The target is the OCT domain of the GTPase Obg from Malacoplasma penetrans.

Target sequence: KVEKEQEDIVTYEKDENRIWVVSSKRIAYWFNRIPFNTDENVTRFMQKIKMDEIEQTLKDKGAKIGDSFRIQDVMFEIN

Starting antibody Fv, with VH and VL each numbered sequentially: VH: QVQLVQSGAEVKKPGASVKVSCKASGYTFTSYHMHWVRQAPGQGLEWMGYIKPSSGYTKYNEKFKGKATMTSDTSASTAYMELSSLRSDDTAVYYCAREGQVDNPFAYWGQGTTVTVSS VL: DIVMTQSPSTLSASVGDRVTITCKASQSVFDDLAWYQQKPGKAPKLLISDASILQSGVPSRFSGSGSGTEFTLTISSLQPDDFATYFCQQDFNTPYTFGQGTKLEIK

Predicted starting complex, target first:
């Protein structure tokens, strides 16, 4: 008997302004739980969603250091 | 049900290498990171790193860079960890462990693979 | 690296006792703290995530509390199945790190 869990797929799509939009169940979970009111909280968020992996994936897709991307309504820069 | 089955025990001499396998079933292999954790005899647990099977992305504990190489074969739903230039202090039980859907703690573990390095 | 320090290293107790194991982090890890139980020859078993969230199938006599740098695992009434080694682990930042373990022995 096989137990199935819902897959957590990270999606990378461009919006109408050609900005990468990154989303996943993990990203949404932590976006809703961590306030972005301090540098420490932003650091926690970035660690929980594995931001270094996201940035590498964007670079593999042709993005450059300094380019913007978006998680929900918040803009980030690729490092 | 989620199951991680590891390859059997290995006895090696110093300087050799070993490749431990971890075959996953009961879930979509490419949807979750696979981690490796070691436990030296009578000691605690050390996180070694992870692989994302869908892309091959790896992140290593700095302590194990150059010692461990993590790979996966998505067609076989199997993760691998190769240890190179084995020394006696590499003697340990090596576990694969799967992270959770939205968080990092390890709810699923393989049974462990004992690697013994002796001259 | 974030150092996780458990106390005590060994704890002797009797069935029915209330036991408490402490885990201290060298810097704040928020609530990003897990507890594992390990019996000899077996893989660790996840008991608690996010400092206090009991995992499915784990008896309710187990509880976790704390945040930031200090955390506790409590077993309210010790059962024979609970004699094992317990580890805390921070999952805030890589490398993820474990405490050195607390061996819970029968008195």
């Amino acid at each position: 008997k096989v137990e199935k869990e819902q897959e957590d797929i990270v999606t990378y799509e461009k919006d109408e302004n050609r900005i990468w939009v990154v989303s996943s169940k993990r990203i949404a979970y932590w976006f809703n739980r961590i306030p972005f009111n301090t540098d420490e909280n932003v650091t926690r968020f970035m660690q929980k969603i594995k931001m270094d992996e996201i940035e590498q994936t964007l670079k593999d897709k042709g993005a450059k250091i300094g380019d913007s991307f978006r998680i929900q309504d918040v803009m980030f820069e690729i490092n | 049900q989620v199951q991680l089955v590891q390859s059997g025990a290995e006895v090696k001499k110093p300087g050799a290498s070993v490749k431990v396998s971890c075959k996953a079933s009961g879930y979509t292999f490419t949807s979750y990171h696979m981690h490796w954790v070691r436990q030296a005899p009578g000691q605690g647990l050390e996180w070694m790193g992870y692989i994302k099977p869908s892309s091959g992305y790896t992140k290593y504990n700095e302590k194990f860079k150059g010692k461990a190489t993590m790979t996966s074969d998505t067609s076989a739903s199997t993760a691998y960890m190769e240890l190179s230039s084995l020394r006696s202090d590499d003697t340990a039980v090596y576990y694969c462990a799967r992270e959770g859907q939205v968080d990092n703690p390890f709810a699923y573990w393989g049974q462990g693979t004992t690697v013994t390095v002796s001259s | 690296d974030i150092v996780m320090t458990q106390s005590p290293s060994t704890l002797s107790a009797s069935v029915g006792d209330r036991v408490t194991i402490t885990c201290k982090a060298s810097q704040s890890v928020f609530d990003d703290l897990a507890w594992y139980q390990q019996k000899p020859g077996k893989a660790p078993k996840l008991l608690i995530s996010d400092a206090s969230i009991l995992q499915s199938g784990v008896p309710s006599r187990f509880s976790g509390s704390g945040s930031g740098t200090e955390f506790t695992l409590t077993i309210s009434s010790l059962q024979p199945d609970d004699f094992a080694t317990y580890f805390c682990q921070q999952d805030f930042n890589t490398p993820y790190t474990f405490g050195q373990g607390t061996k819970l022995e029968i008195k």

All structures here are predicted, and every binding outcome is computed from them rather than measured.

The first design makes the mutation F30L in CDR-L1 of the starting Fv, which serves as the reference. VL Phe30 rests against target Glu40 and Arg44. The mutant is predicted to bind more weakly. Its placement on the target is uncertain, so a loss of packing is only a plausible explanation.

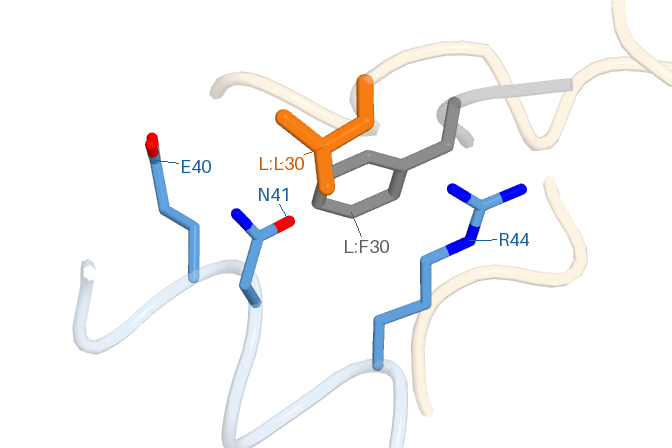
VL F30L beside target Glu40, Asn41 and Arg44, with the old side chain gray, the new one orange and the target residues blue. Only one of the repeated predictions is pictured each time, with dashes for its possible hydrogen bonds; some don't hold up in repeat predictions, and the text doesn't count them.

In CDR-H3, VH Q101R replaces a glutamine that grazes target Gln6, Glu7, Asp8, Lys25 and Arg26. The mutation is predicted to be neutral and is not kept. Arginine only brushes target Asp8 and Arg26, forming no salt bridge despite the nearby acids, while VL Asn93 loses its hydrogen bond to target Gln47.

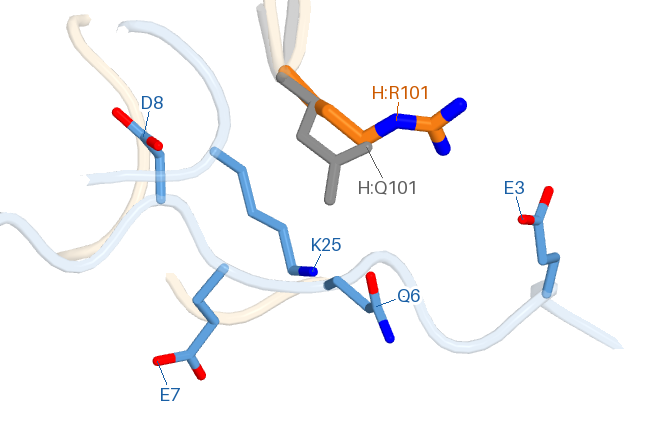
VH Q101R with target Gln6, Glu7, Asp8 and Lys25.

VL F30M puts a flexible side chain in place of the ring lying against target Glu40 and Arg44. The modelled interaction gets weaker. No reliable pose emerges, but the result suggests that hydrophobicity alone is insufficient here.

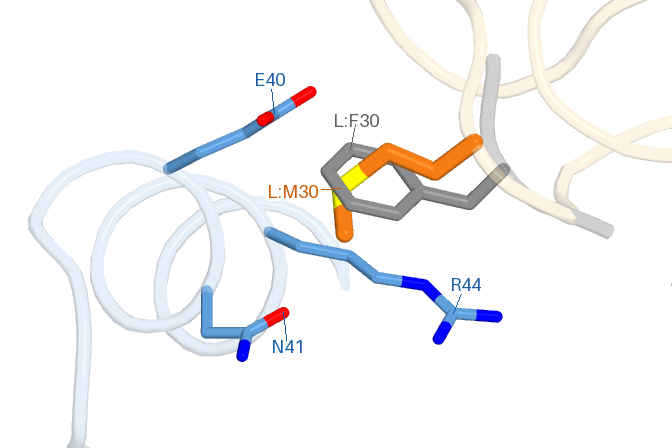
VL F30M near target Glu40, Asn41 and Arg44.

With VL F30Q, a polar amide replaces the same ring beside target Glu40 and Arg44. This design is far inferior by the score. Its contacts cannot be assigned with confidence; glutamine may fare worse than leucine or methionine because its amide is costly to shield from water.

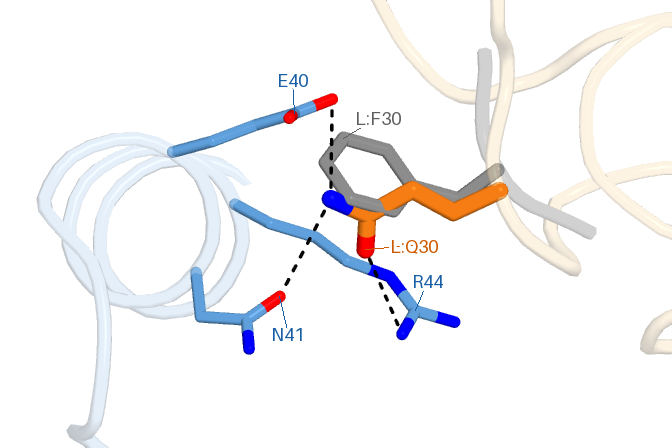
VL F30Q near target Glu40, Asn41 and Arg44.

VH Q101Y exchanges the glutamine that skims target Gln6 to Asp8, Lys25 and Arg26 for an aromatic residue. The design is predicted to bind more tightly and becomes the reference. Tyrosine hydrogen-bonds to target Gln6 and packs against both that residue and Lys25, probably because a broad ring with a polar tip can span loop and helix. VH Thr28 also gains packing and a hydrogen bond with target Glu7, although VH Tyr57 loses its bond to target Asp52.

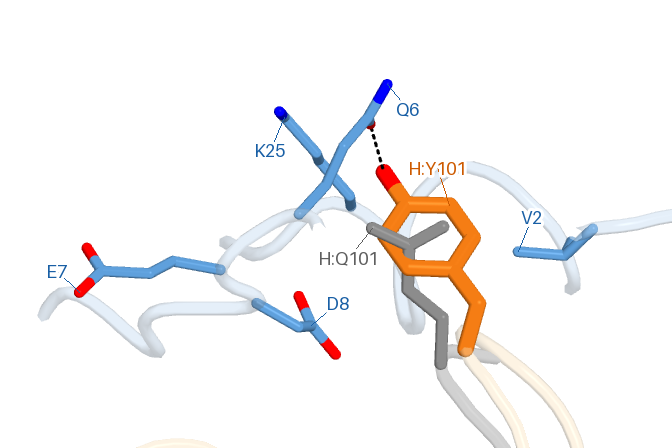
VH Q101Y with target Gln6, Glu7, Asp8 and Lys25.

On this background, VL F30L again removes the ring that meets target Glu40 and Arg44. The mutation is predicted to be strongly deleterious. The pose is once more unresolved, and VH Tyr101 apparently cannot compensate for the change.

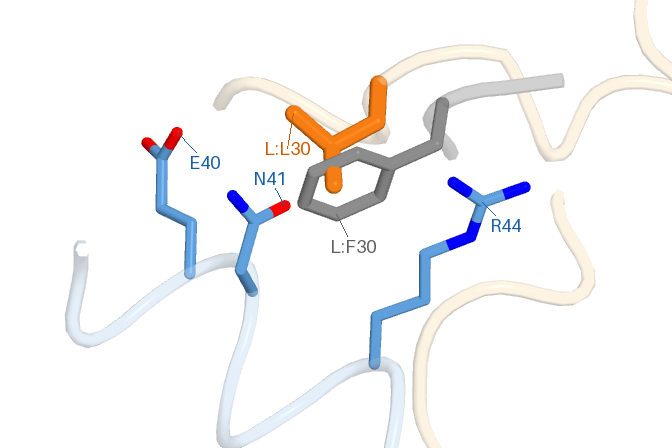
VL F30L in the VH Tyr101 background, with target Glu40, Asn41 and Arg44.

VH F106L alters a CDR-H3 residue that has no consistent contact with the target. The modelled interaction gets stronger, and the mutation joins VH Q101Y in the reference. Leucine makes no steady contact either. VH Tyr57 regains its hydrogen bond to target Asp52, while VH His33 loses packing against target Glu53. An indirect effect on loop shape is possible, but these contacts do not clearly explain the gain.

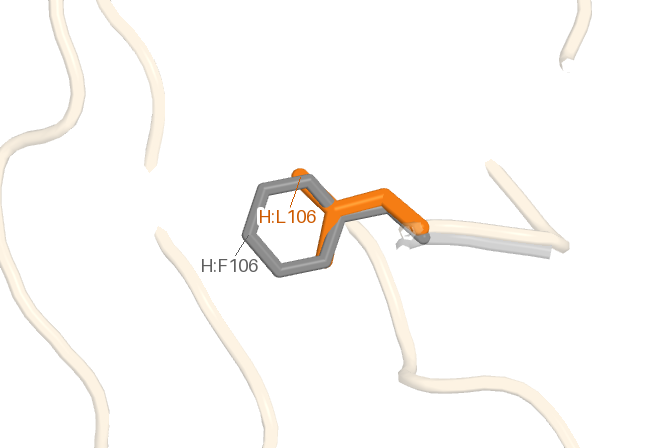
VH F106L, with no target residue close enough to be drawn.

VH Y101R replaces the tyrosine that hydrogen-bonds to target Gln6. The mutant is predicted to bind more weakly than the reference. Arginine loses that bond and makes only glancing contact with target Glu5 and Asp8. Like glutamine, it seems too flexible to settle where the tyrosine does.

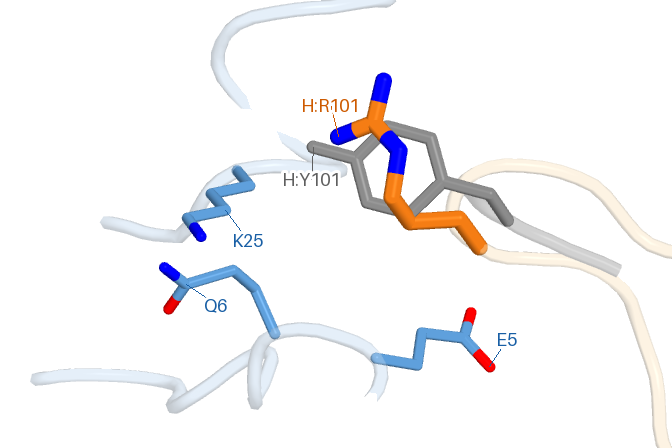
VH Y101R with target Glu5, Gln6 and Lys25.

VL F30P introduces proline where phenylalanine lies against target Glu40 and Arg44. The mutation is predicted to be harmless, though it is not carried forward. Proline preserves both contacts. Elsewhere, VH Ser31 gains packing with target Glu7 and Asp8, and VH Tyr101 with target Glu3, while VL Phe92 loses it with target Gln47. Aromaticity thus appears dispensable, and a rigid ring may be what leucine, methionine and glutamine lack.

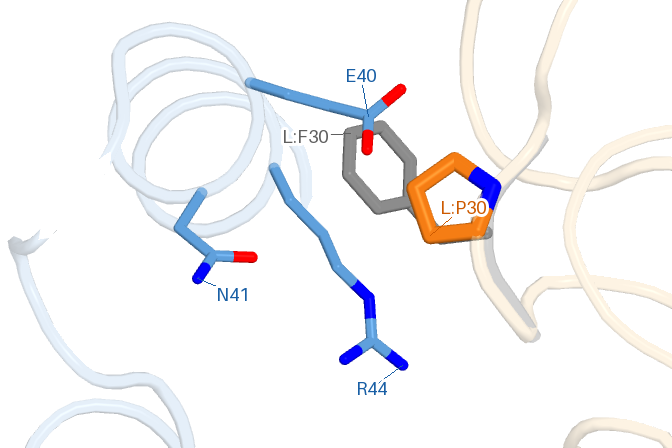
VL F30P near target Glu40, Asn41 and Arg44.

In CDR-H1, VH H33K changes a histidine that leans on target Lys50 and hydrogen-bonds to target Glu53. The modelled interaction gets much weaker, and no dependable arrangement of the complex results. Lysine could in principle pair with the glutamate, but it probably sacrifices the ring's fit and brings positive charge too near target Lys50.

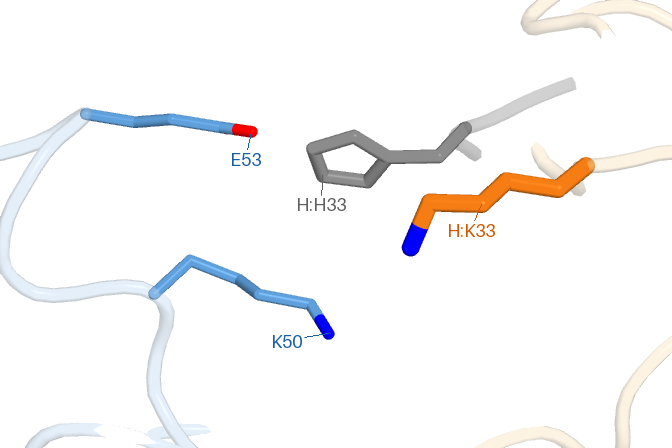
VH H33K with target Lys50 and Glu53.

VH S55N enlarges a CDR-H2 serine that scarcely reaches target Glu53. By the score, this design is inferior to the reference. Asparagine instead makes faint contact with target Thr57, a shift too marginal to explain the loss.

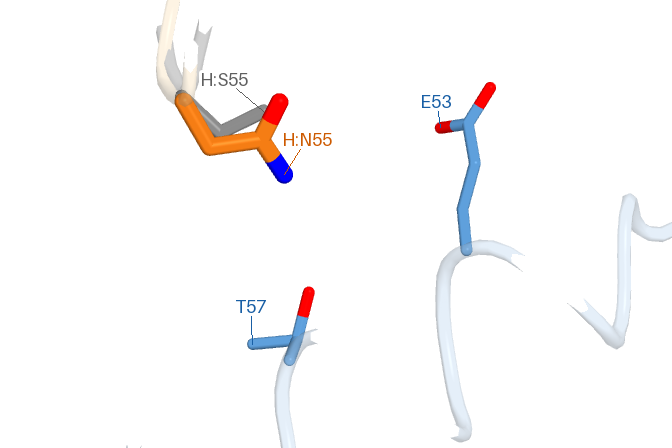
VH S55N with target Glu53 and Thr57.

Also in CDR-H2, VH Y50D substitutes an acid for a tyrosine packed against target Lys50. The predicted effect is neutral, and the reference stands. Aspartate sits near the like charge of target Glu53, and VH Glu99 loses its salt bridge to target Lys50. VH Lys59 gains a bridge to target Glu53 but approaches target Lys50, while VH His33 takes over packing against Glu53 from VH Lys52. These gains and losses plausibly cancel.

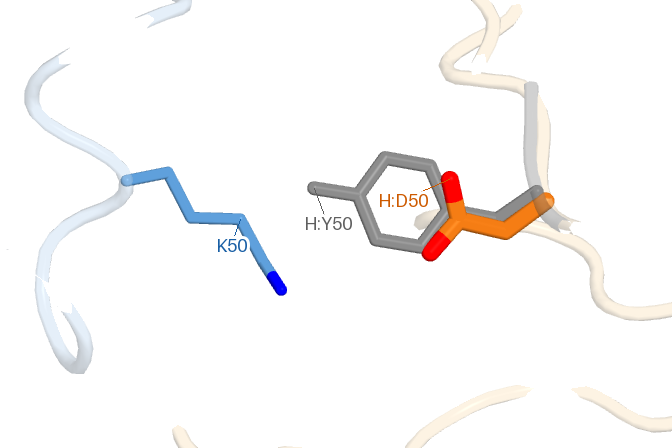
VH Y50D beside target Lys50.

In CDR-L3, VL F92L trims a side chain that contacts target Arg44 and Gln47. The design is superior by the score and becomes the reference. Leucine retains both contacts. VL Asp91 adds a backbone hydrogen bond to target Lys48, VH His33 packs against target Glu53, and VH Val102 against target Lys25, although VL Asp50 loses a salt bridge to target Arg44. The smaller side chain may let the Fv seat more closely.

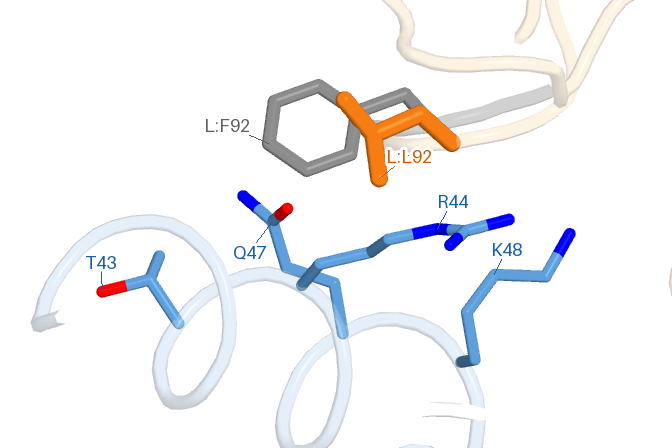
VL F92L with target Thr43, Arg44, Gln47 and Lys48.

VH N104W places an indole where asparagine hydrogen-bonds to target Arg26 and Lys50. The mutation is predicted to be harmful. Tryptophan packs against target Arg26, Trp30, Lys48 and Lys50 and bonds to the Lys48 backbone, and VH Tyr101 gains contact with target Asp8. However, the asparagine's bonds disappear, VH Asp103 loses its hold on target Trp30 and Lys48, and VL Asn93 loses its bond to target Gln47. The added packing apparently cannot repay the disruption of this polar network.

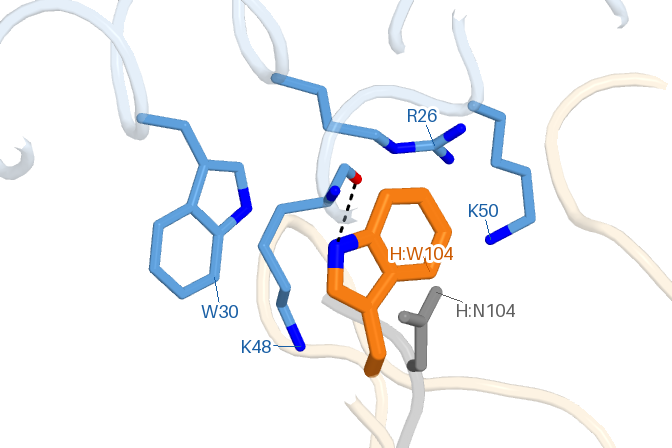
VH N104W among target Arg26, Trp30, Lys48 and Lys50.

VH D103Q replaces an aspartate that forms a salt bridge with target Lys48, rests on target Trp30 and makes a backbone hydrogen bond to target Arg26. The design is predicted to bind more weakly. Glutamine instead packs against and hydrogen-bonds to target Tyr29, while the bonds from VH Tyr101 to target Gln6 and from VL Tyr96 to target Lys50 vanish. A short, negative side chain probably suits this basic patch better than a longer, neutral one.

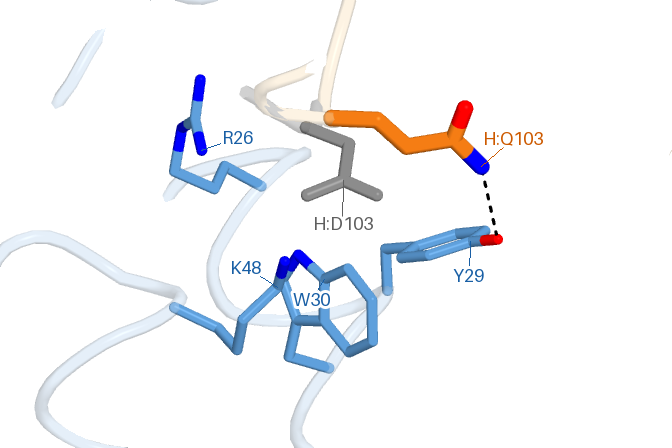
VH D103Q with target Arg26, Tyr29, Trp30 and Lys48.

The best design overall carries VH Q101Y, VH F106L and VL F92L. It is far superior to the start by the score, and its interface is predicted with confidence.

Its sequence is: VH: QVQLVQSGAEVKKPGASVKVSCKASGYTFTSYHMHWVRQAPGQGLEWMGYIKPSSGYTKYNEKFKGKATMTSDTSASTAYMELSSLRSDDTAVYYCAREGYVDNPLAYWGQGTTVTVSS VL: DIVMTQSPSTLSASVGDRVTITCKASQSVFDDLAWYQQKPGKAPKLLISDASILQSGVPSRFSGSGSGTEFTLTISSLQPDDFATYFCQQDLNTPYTFGQGTKLEIK

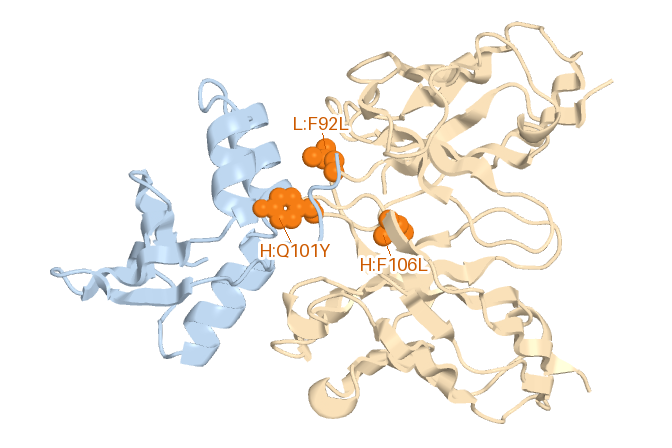
The final complex, with the target pale blue, the Fv pale orange and the side chains that differ from the start as orange spheres.

For this target, the predictions favor a binder that meets the basic patch with acids and compact polar groups. VH Glu99 and Asn104 engage target Arg26 and Lys50, while VH Asp103, VL Asp32 and VL Asp91 converge on target Lys48. The acidic target residues Asp52 and Glu53 are met by VH His33, Tyr57 and Lys59. Among these binder positions, only VH 33, 103 and 104 are tested by mutation; the others rest on modelled contacts alone.

Around this charged core, the predictions favor tyrosine at VH 101 to reach target Gln6, phenylalanine or proline at VL 30 against target Glu40 and Arg44, and leucine over phenylalanine at both VL 92 and the noncontacting VH 106. They disfavor leucine, methionine and glutamine at VL 30, lysine at VH 33, asparagine at VH 55, glutamine at VH 103 and the bulk of tryptophan at VH 104. Simply adding a charge near an opposite one, as at VH 50 or VH 101, brings no predicted gain on a surface where acids and bases lie so close together.